# Pairing a minibinder with a thioesterase strand

The binder covers an exposed β-strand of a bacterial thioesterase domain-containing protein, along with neighbouring loops and part of a helix. Every structure and binding effect described here is a computed prediction, not a measurement.

Target sequence: MEHVATVRVIFGDTDAAGIVYYGNYLRWFEVGRAELMRRKGFSYLDTMERGVLLPVIESGALYHASARYDDVLRIHAEVRDVRGVRLTFGYRIERDDGTTLATGHTVHAFTGRDGRPVRPPAEFRALSLSNDISRKEGD

Starting binder, 69 residues: LEVKVDEKQLPFEVREKFEGNAIRLTIKQEKKNADGSYLLEEDITVKGDKEPELISKKDNEFTYEVPLN

Modelled complex:
């Protein structure tokens, strides 16, 4: 997994006890996958302009330890799988002291604007054939 | 959709799966507490736009159905 983002926990991320709402890890997963794909030369916005959406159809997270106000979090992400009309990301979020706070995944479907499944664009299909450094030339 | 679990229940797993007009939400404690017990229903808070329904529970696993519109 690659470290792709760093965020600092703010009061808006926490409950009254100063403990991070666990739903914020899903938001931080999104930060991670967006930055990962940007580094690979993809843009979610460009993909949407082409009429292809990537809604999340499943998520899972294992929470190992709590995060609190003012913690600094390192977000790691990877593309795990591109198969059929689905794209799977993996995540790890750690505090800057090296403590693993959460691990998880999201499963996305490639859809058109009408919500029906569509074939993944060729550049996304190429992700399953290589590490994270190459895209297939041509469509 | 908000999920709150008491910090003493760490580690735990949350899964969400979209199933038609609802989200299937599963919360699972990975390890027993020091006293040998598992996660308790009253230690879990689930809030959404629609009223969540607890549809199954086991010693360490709670499953809710959360309606969508």
């Amino acid at each position: 997994m690659e470290h792709v983002a760093t965020v600092r926990v703010i009061f808006g991320d926490t409950d009254a006890a100063g403990i991070v709402y666990y739903g914020n890890y899903l938001r931080w997963f999104e930060v991670g996958r967006a930055e990962l794909m940007r580094r690979k030369g993809f843009s979610y916005l460009d993909t949407m302009e082409r009429g292809v959406l990537l809604p999340v159809i499943e998520s899972g997270a294992l929470y190992h330890a709590s995060a609190r106000y003012d913690d600094v979090l390192r977000i790691h992400a990877e593309v795990r799988d591109v198969r059929g009309v689905r794209l799977t990301f993996g995540y790890r979020i750690e505090r800057d002291d090296g403590t693993t706070l959460a691990t998880g995944h999201t499963v996305h479907a490639f859809t058109g604007r009408d919500g029906r499944p569509v074939r993944p664009p060729a550049e996304f299909r190429a992700l399953s054939l290589s590490n994270d450094i190459s895209r297939k030339e041509g469509d | 959709l908000e999920v709150k679990v008491d910090e003493k229940q760490l580690p735990f797993e949350v899964r969400e799966k979209f199933e038609g007009n609802a989200i299937r939400l599963t919360i699972k404690q990975e390890k027993k507490n020091a006293d040998g017990s598992y996660l308790l229903e009253e230690d879990i808070t689930v809030k959404g736009d629609k009223e969540p329904e607890l549809i199954s529970k086991k010693d360490n696993e709670f499953t809710y159905e959360v309606p969508l519109n």

In the binder's second strand, Phe12, Val14, Glu16 and Phe18 make backbone hydrogen bonds to target Tyr63, Ala61, Ser59 and Ile57, respectively. Glu7 and Leu10 reach the target from the preceding loop. Each variant is built on, and compared with, the working design, meaning the best so far. Residues belong to the binder unless marked as the target's.

## The paired strands

The first variant is Phe12→Arg + Glu13→Leu. Phe12 rests against target Tyr22 and Tyr63, while Glu13 only grazes target Ala61 and Leu62. This variant is predicted to bind far less tightly than the starting design. No reliable bound arrangement emerges, perhaps because a charged arginine is a poor substitute for a nonpolar ring beside the tyrosines.

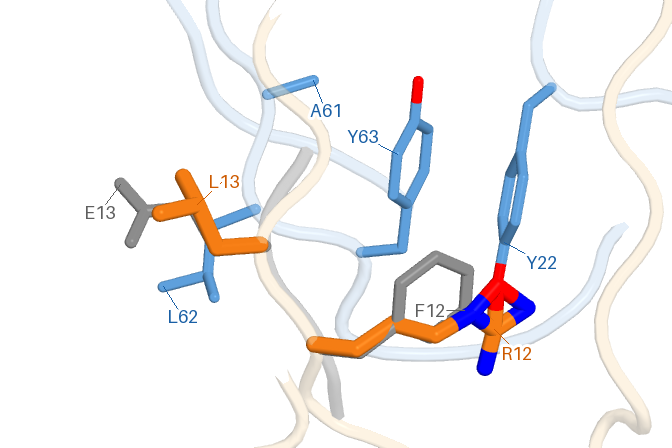
Phe12→Arg + Glu13→Leu, with old side chains in gray, new ones in orange, and target Tyr22, Ala61, Leu62 and Tyr63 in blue. Here and below, any dashes link polar atoms that lie close in one sampled model; only those that persist from model to model count as bonds in the text.

Next comes Val3→Asn + Lys17→Ser + Phe18→Val. Val3 brushes target Tyr22, Lys17 brushes target Ile57 and Glu58, and Phe18 lies against that isoleucine. Once these changes are made, the binder is expected to grip much more loosely. It cannot be placed with confidence; shrinking residue 18 may remove support from this end of the strand.

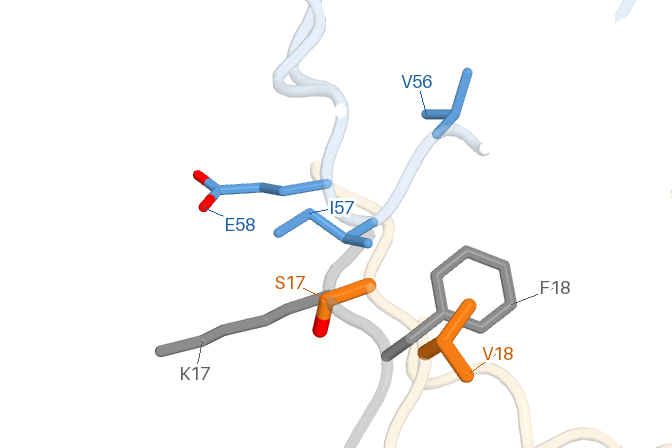
Phe18→Val and Lys17→Ser beside target Val56, Ile57 and Glu58.

Phe12→Trp + Phe18→Ile replaces the ring on the target's tyrosines and the ring on target Ile57. Predicted affinity worsens. Trp12 keeps the old contacts, while Ile18 keeps its backbone bond but stops packing against target Ile57, a plausible source of the loss.

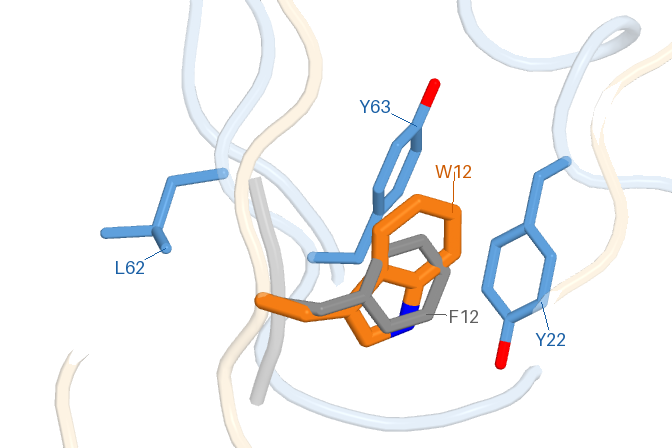
Phe12→Trp beside target Tyr22, Leu62 and Tyr63.

## The strand pair and its flanks

In Lys4→Ile + Gln9→Leu, the old lysine skims target Tyr21 and the glutamine has no lasting target contact. In silico, the pair should raise affinity. Neither new side chain settles on the target. Elsewhere, Glu13 gains packing against target Leu62, while Glu7 and Leu10 lose theirs against target Ser66. These shifts do not clearly explain the gain. This variant becomes the working design.

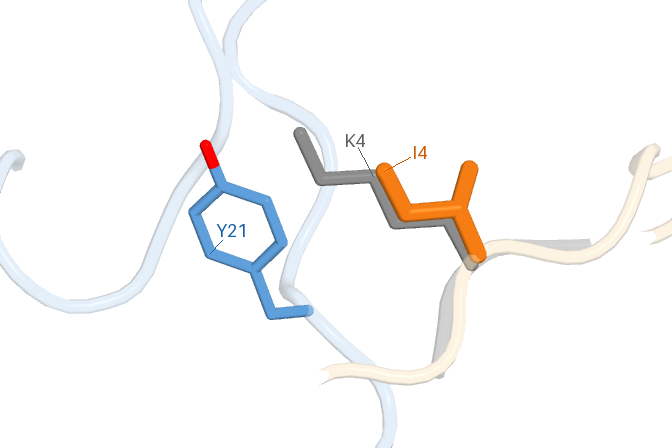
Lys4→Ile near target Tyr21.

Glu7→Tyr + Phe12→Leu replaces a hydrogen-bond partner of target Ser66 and the ring against target Tyr22 and Tyr63. Put simply, the modelled binder sticks far less tightly. Its position becomes uncertain, and losing either the polar contact or the flat aromatic face could be responsible.

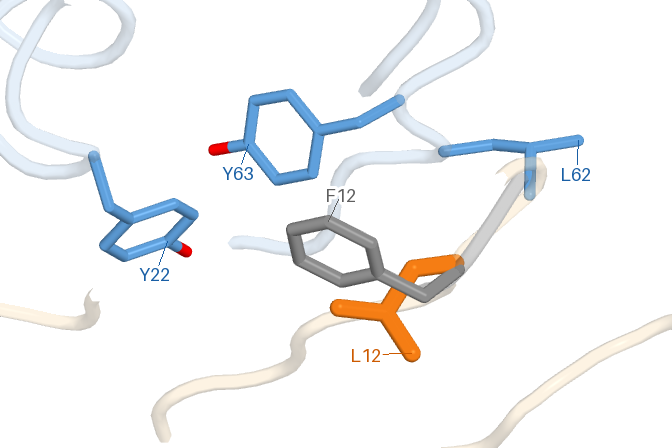
Phe12→Leu beside target Tyr22, Leu62 and Tyr63.

In Glu16→Gln + Leu40→Lys + Gly48→Ala, only Glu16 starts with a steady contact, its backbone bond to target Ser59. Owing to these changes, the complex is predicted to strengthen. Gln16 keeps that bond, Lys40 and Ala48 stay off the interface, and Glu7 again packs against target Ser66. Altered charge or loop stability might help, but the contacts leave the cause open. All three changes are carried forward.

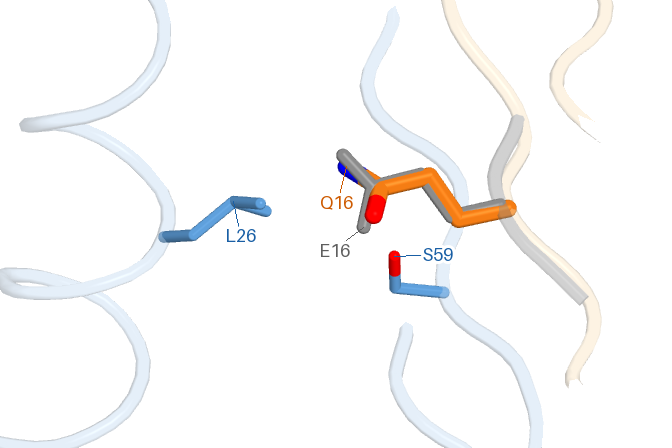
Glu16→Gln near target Leu26 and Ser59.

## Around the target's tyrosines

Glu2→Asp + Glu7→His + Phe12→Asn alters Glu2, which leans on target Tyr21, and Phe12, which meets target Tyr22 and Tyr63. Glu7 has a hydrogen bond to target Ser66 and a salt bridge to target Arg68. The variant is computed to bind far less tightly than the working design. Asp2 only grazes target Gly23, and His7 rests on target Ile19. Asn12 contacts and hydrogen-bonds to target Tyr22 but keeps only its backbone bond to target Tyr63, suggesting that a small amide covers this aromatic surface poorly.

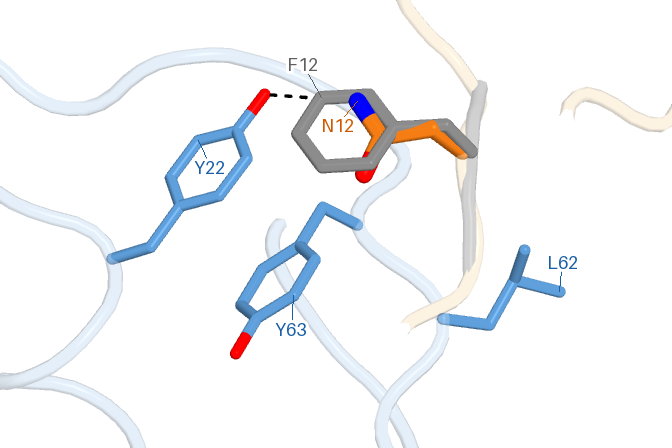
Phe12→Asn beside target Tyr22, Leu62 and Tyr63.

Glu2→Phe + Val3→Ile acts on the first strand, where Glu2 meets target Tyr21 and Val3 skims target Tyr22. With these changes, the predicted grip loosens. Phe2 still meets target Tyr21, but Ile3 has no steady contact. Leu10 loses its packing with target His64, and Phe18 with target Val56, so the added bulk may shift how the binder sits.

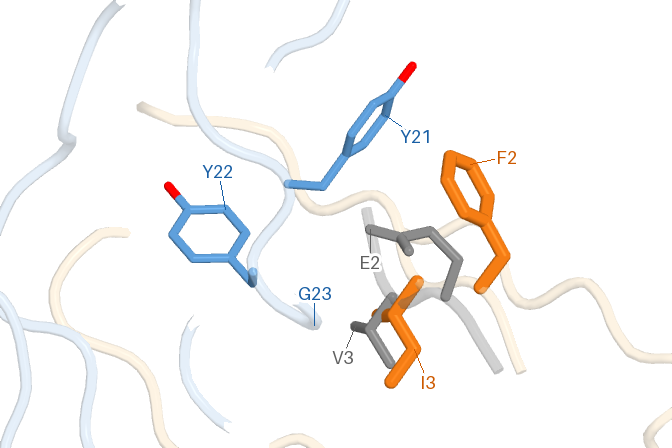
Glu2→Phe + Val3→Ile near target Tyr21, Tyr22 and Gly23.

Glu7→Tyr + Phe18→Ile replaces the glutamate held by target Ser66 and Arg68 and the ring covering target Val56 and Ile57. Computed affinity worsens sharply. Tyr7 lies against target Ile19 without the old polar bonds, and Ile18 retains only the contacts with target Ile57. Either loss may matter.

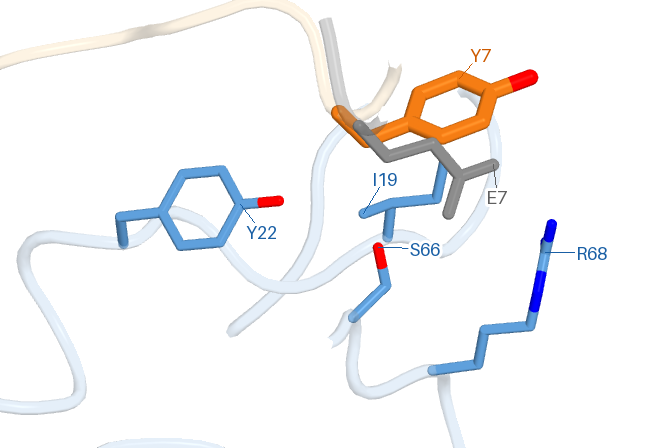
Glu7→Tyr among target Ile19, Tyr22, Ser66 and Arg68.

Leu10→Asp + Pro11→Lys + Phe12→Ala rewrites the entry to the second strand. Leu10 nestles against target Tyr22, Tyr63, His64 and Ala65, Phe12 shares the tyrosines, and Pro11 lightly brushes target residues 62–64. In silico, this should lower affinity greatly. No dependable complex emerges, plausibly because the changes strip away nonpolar bulk and put a charge against a largely hydrophobic patch.

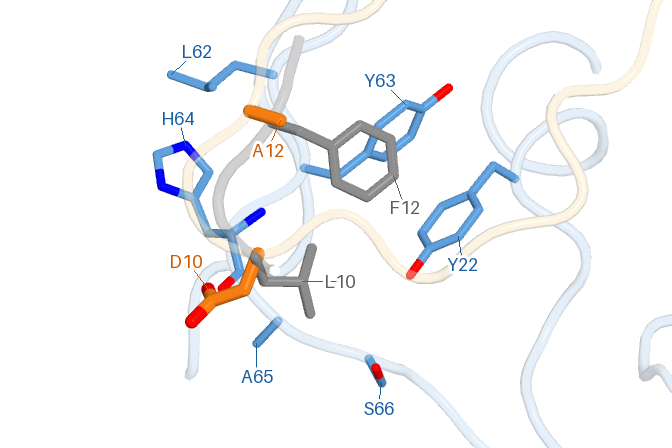
Leu10→Asp and Phe12→Ala, overlaid on the earlier design's pose, near target Tyr22, Tyr63, His64 and Ala65.

Phe12→Met + Glu13→Trp changes the residue on the target's tyrosines and its neighbour on target Leu62. The binder is predicted to stick about as before. Met12 keeps the backbone bond but loses the tyrosine packing, while Trp13 spreads over target Gly60, Ala61, Leu62 and His105. Glu2 and Val5 also gain contacts with target Tyr22. The gains may offset the missing ring, and the working design stays unchanged.

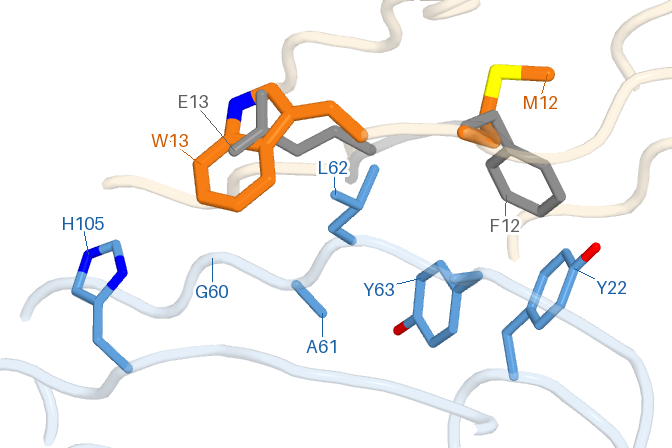
Phe12→Met + Glu13→Trp with target Tyr22, Gly60, Ala61, Leu62, Tyr63 and His105.

Phe12→Tyr + Glu13→Val + Lys17→His alters those same neighbours, plus a lysine that skims target Ile57 and Glu58. Owing to this combination, the modelled complex weakens greatly. Tyrosine's extra hydroxyl might be hard to accommodate, but there is no trustworthy bound structure to explain the result.

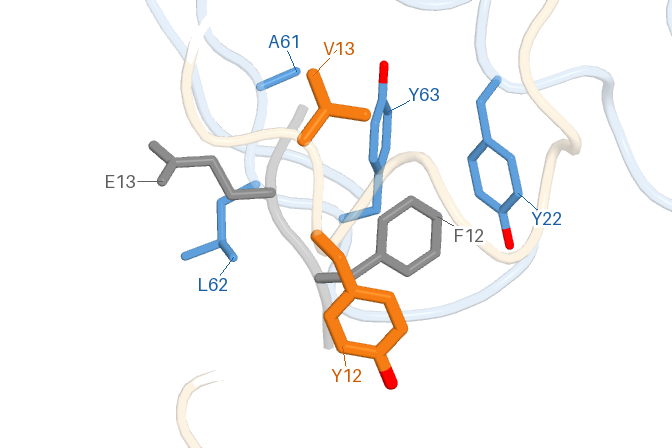
Phe12→Tyr and Glu13→Val, overlaid on the earlier design's pose, near target Tyr22, Ala61, Leu62 and Tyr63.

## The binder's loop and the middle of its strand

Leu10→Phe + Glu13→Arg enlarges the leucine on the target's tyrosine patch and reverses the charge beside target Leu62. The variant is expected to bind much less tightly than the working design. Arg13 keeps the leucine contact and Phe10 lies along target residues 63–66, but neither Phe10 nor Phe12 packs against target Tyr22. Val3, Val14 and Gln16 meet it instead, suggesting an unfavorable rearrangement.

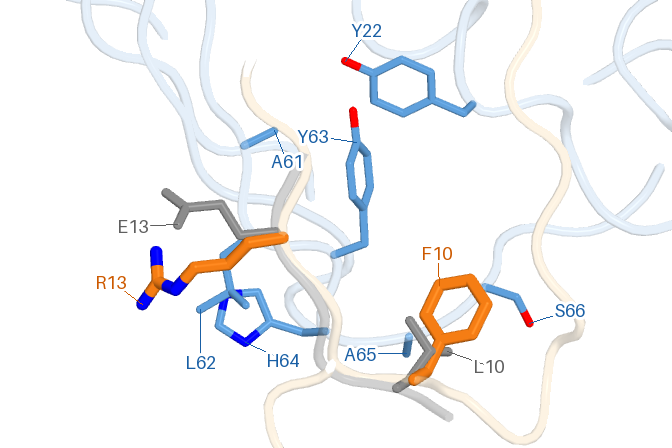
Leu10→Phe + Glu13→Arg with target Tyr22 and the stretch from Ala61 to Ser66.

Leu10→His + Arg15→Gln replaces the same leucine and an arginine that forms a salt bridge with target Glu58. Once both changes are made, the computed grip is far looser. His10 keeps the packing and adds a hydrogen bond to target Tyr22, while Gln15 hydrogen-bonds to target Glu58. However, Glu7 lets go of target Ser66, and Glu30 of target Leu62. Burying a polar ring and losing the charge pair may cost more than the new bonds return.

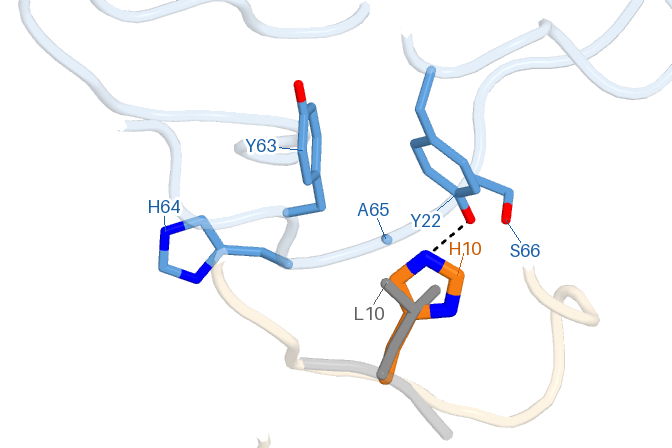
Leu10→His among target Tyr22, Tyr63, His64, Ala65 and Ser66.

Glu7→His + Glu65→Leu removes one glutamate that engages target Ser66 and Arg68 and another with no steady target contact. Predicted affinity improves. His7 hydrogen-bonds to target Asp15 and Tyr22 and packs against target Ile19 and Tyr22, while Leu65 stays off the interface. A compact ring that can both donate and accept hydrogen bonds seems suited to this mixed site, although Leu65 may contribute indirectly. His7 lacks these bonds alongside Asp2 and Asn12, so context appears to matter. Both changes enter the working design.

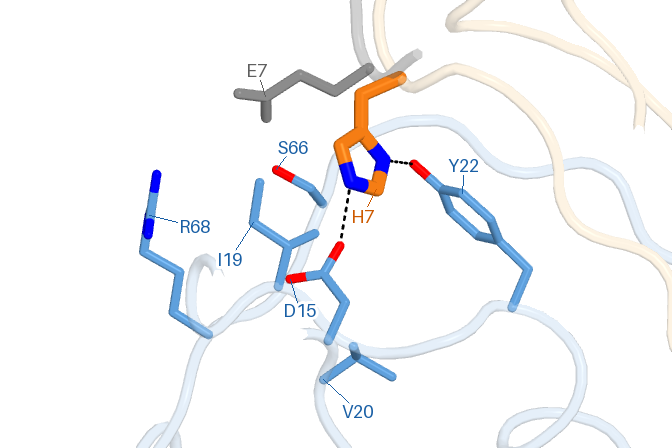
Glu7→His among target Asp15, Ile19, Val20, Tyr22, Ser66 and Arg68.

In Pro11→Ile + Val14→Phe + Arg15→Ala, the old proline skims target Tyr63 and His64, and the arginine now only grazes target Ser59 and Gly60. Val14 makes a backbone bond to target Ala61 and rests against target Tyr63. Put simply, these changes are predicted to make the binder stick far less tightly. No clear binding position emerges, so the cause is uncertain. Phenylalanine may crowd the paired strands, or the loop may loosen without its rigid proline.

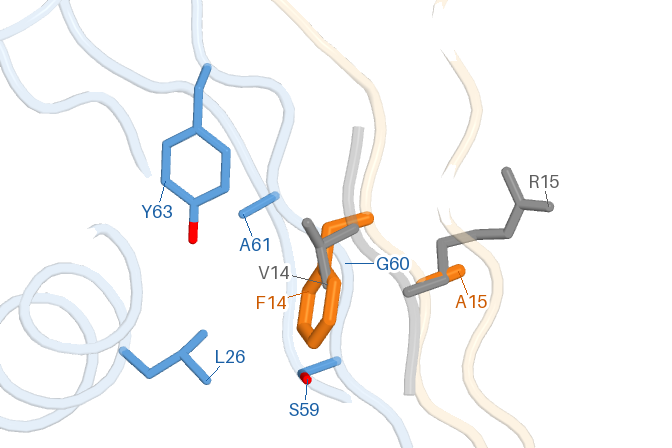
Val14→Phe and Arg15→Ala, overlaid on the earlier design's pose, near target Leu26, Ser59, Gly60, Ala61 and Tyr63.

His7→Val + Glu13→Asn + Arg15→Asn replaces the histidine bonded to target Asp15 and Tyr22, the glutamate on target Leu62, and the same lightly engaged arginine. In silico, affinity should fall steeply. Val7 merely brushes target Tyr22. Asn13 bonds to the backbone of target Ala61, and Asn15 to target Glu58 and the backbone of target Ser59. These hydrogen bonds apparently cannot replace the lost packing and the histidine's own bonds.

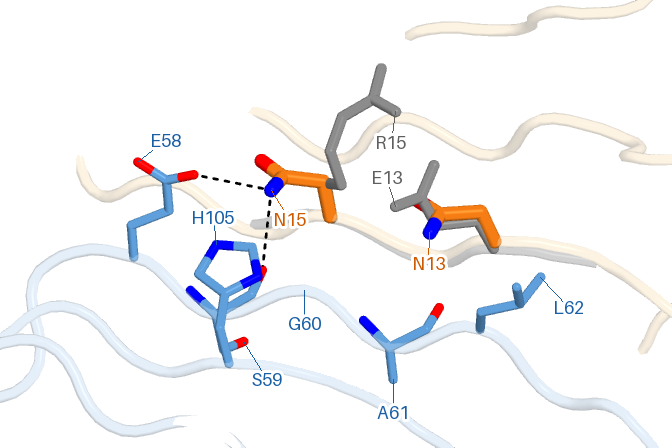
Arg15→Asn and Glu13→Asn beside target Glu58, Ser59, Gly60, Ala61, Leu62 and His105.

## The interface as a whole

The best design overall carries Lys4→Ile + Glu7→His + Gln9→Leu + Glu16→Gln + Leu40→Lys + Gly48→Ala + Glu65→Leu. It is predicted to bind far more tightly than the starting binder, through a confidently modelled interface.

Final binder: LEVIVDHKLLPFEVRQKFEGNAIRLTIKQEKKNADGSYLKEEDITVKADKEPELISKKDNEFTYLVPLN

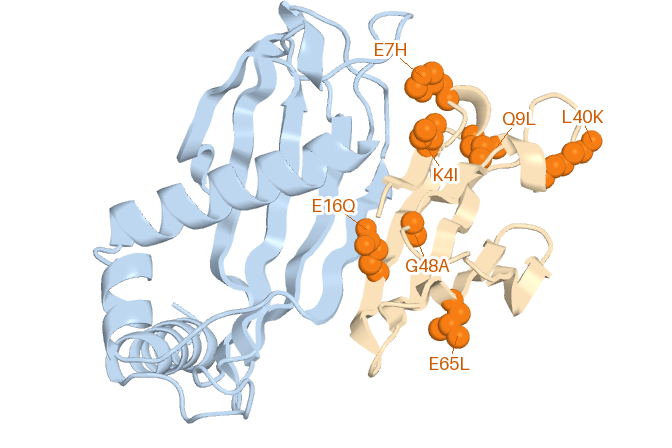
The whole final complex, with the target in pale blue, the binder in pale orange, and side chains that differ from the start as orange spheres.

The predictions favor a binder strand whose positions 12, 14, 16 and 18 pair with the target's backbone, backed by well-fitted nonpolar side chains. Leu10 and Phe12 cover target Tyr22 and Tyr63, compact Val14 adjoins target Tyr63, and Phe18 covers target Ile57. At position 7 they favor a histidine able to bond to target Asp15 and Tyr22. Glu13 and Glu30 lie against target Leu62, and position 13 also accepts tryptophan when paired with Met12.

Because the changes come in groups, lessons about single residues remain inferences. Still, the predictions argue against charged or polar side chains at 10 and 12, extra bulk at 10 and 14, and smaller branched residues at 18. They also disfavor giving up the packing on the target's tyrosines for added hydrogen bonds.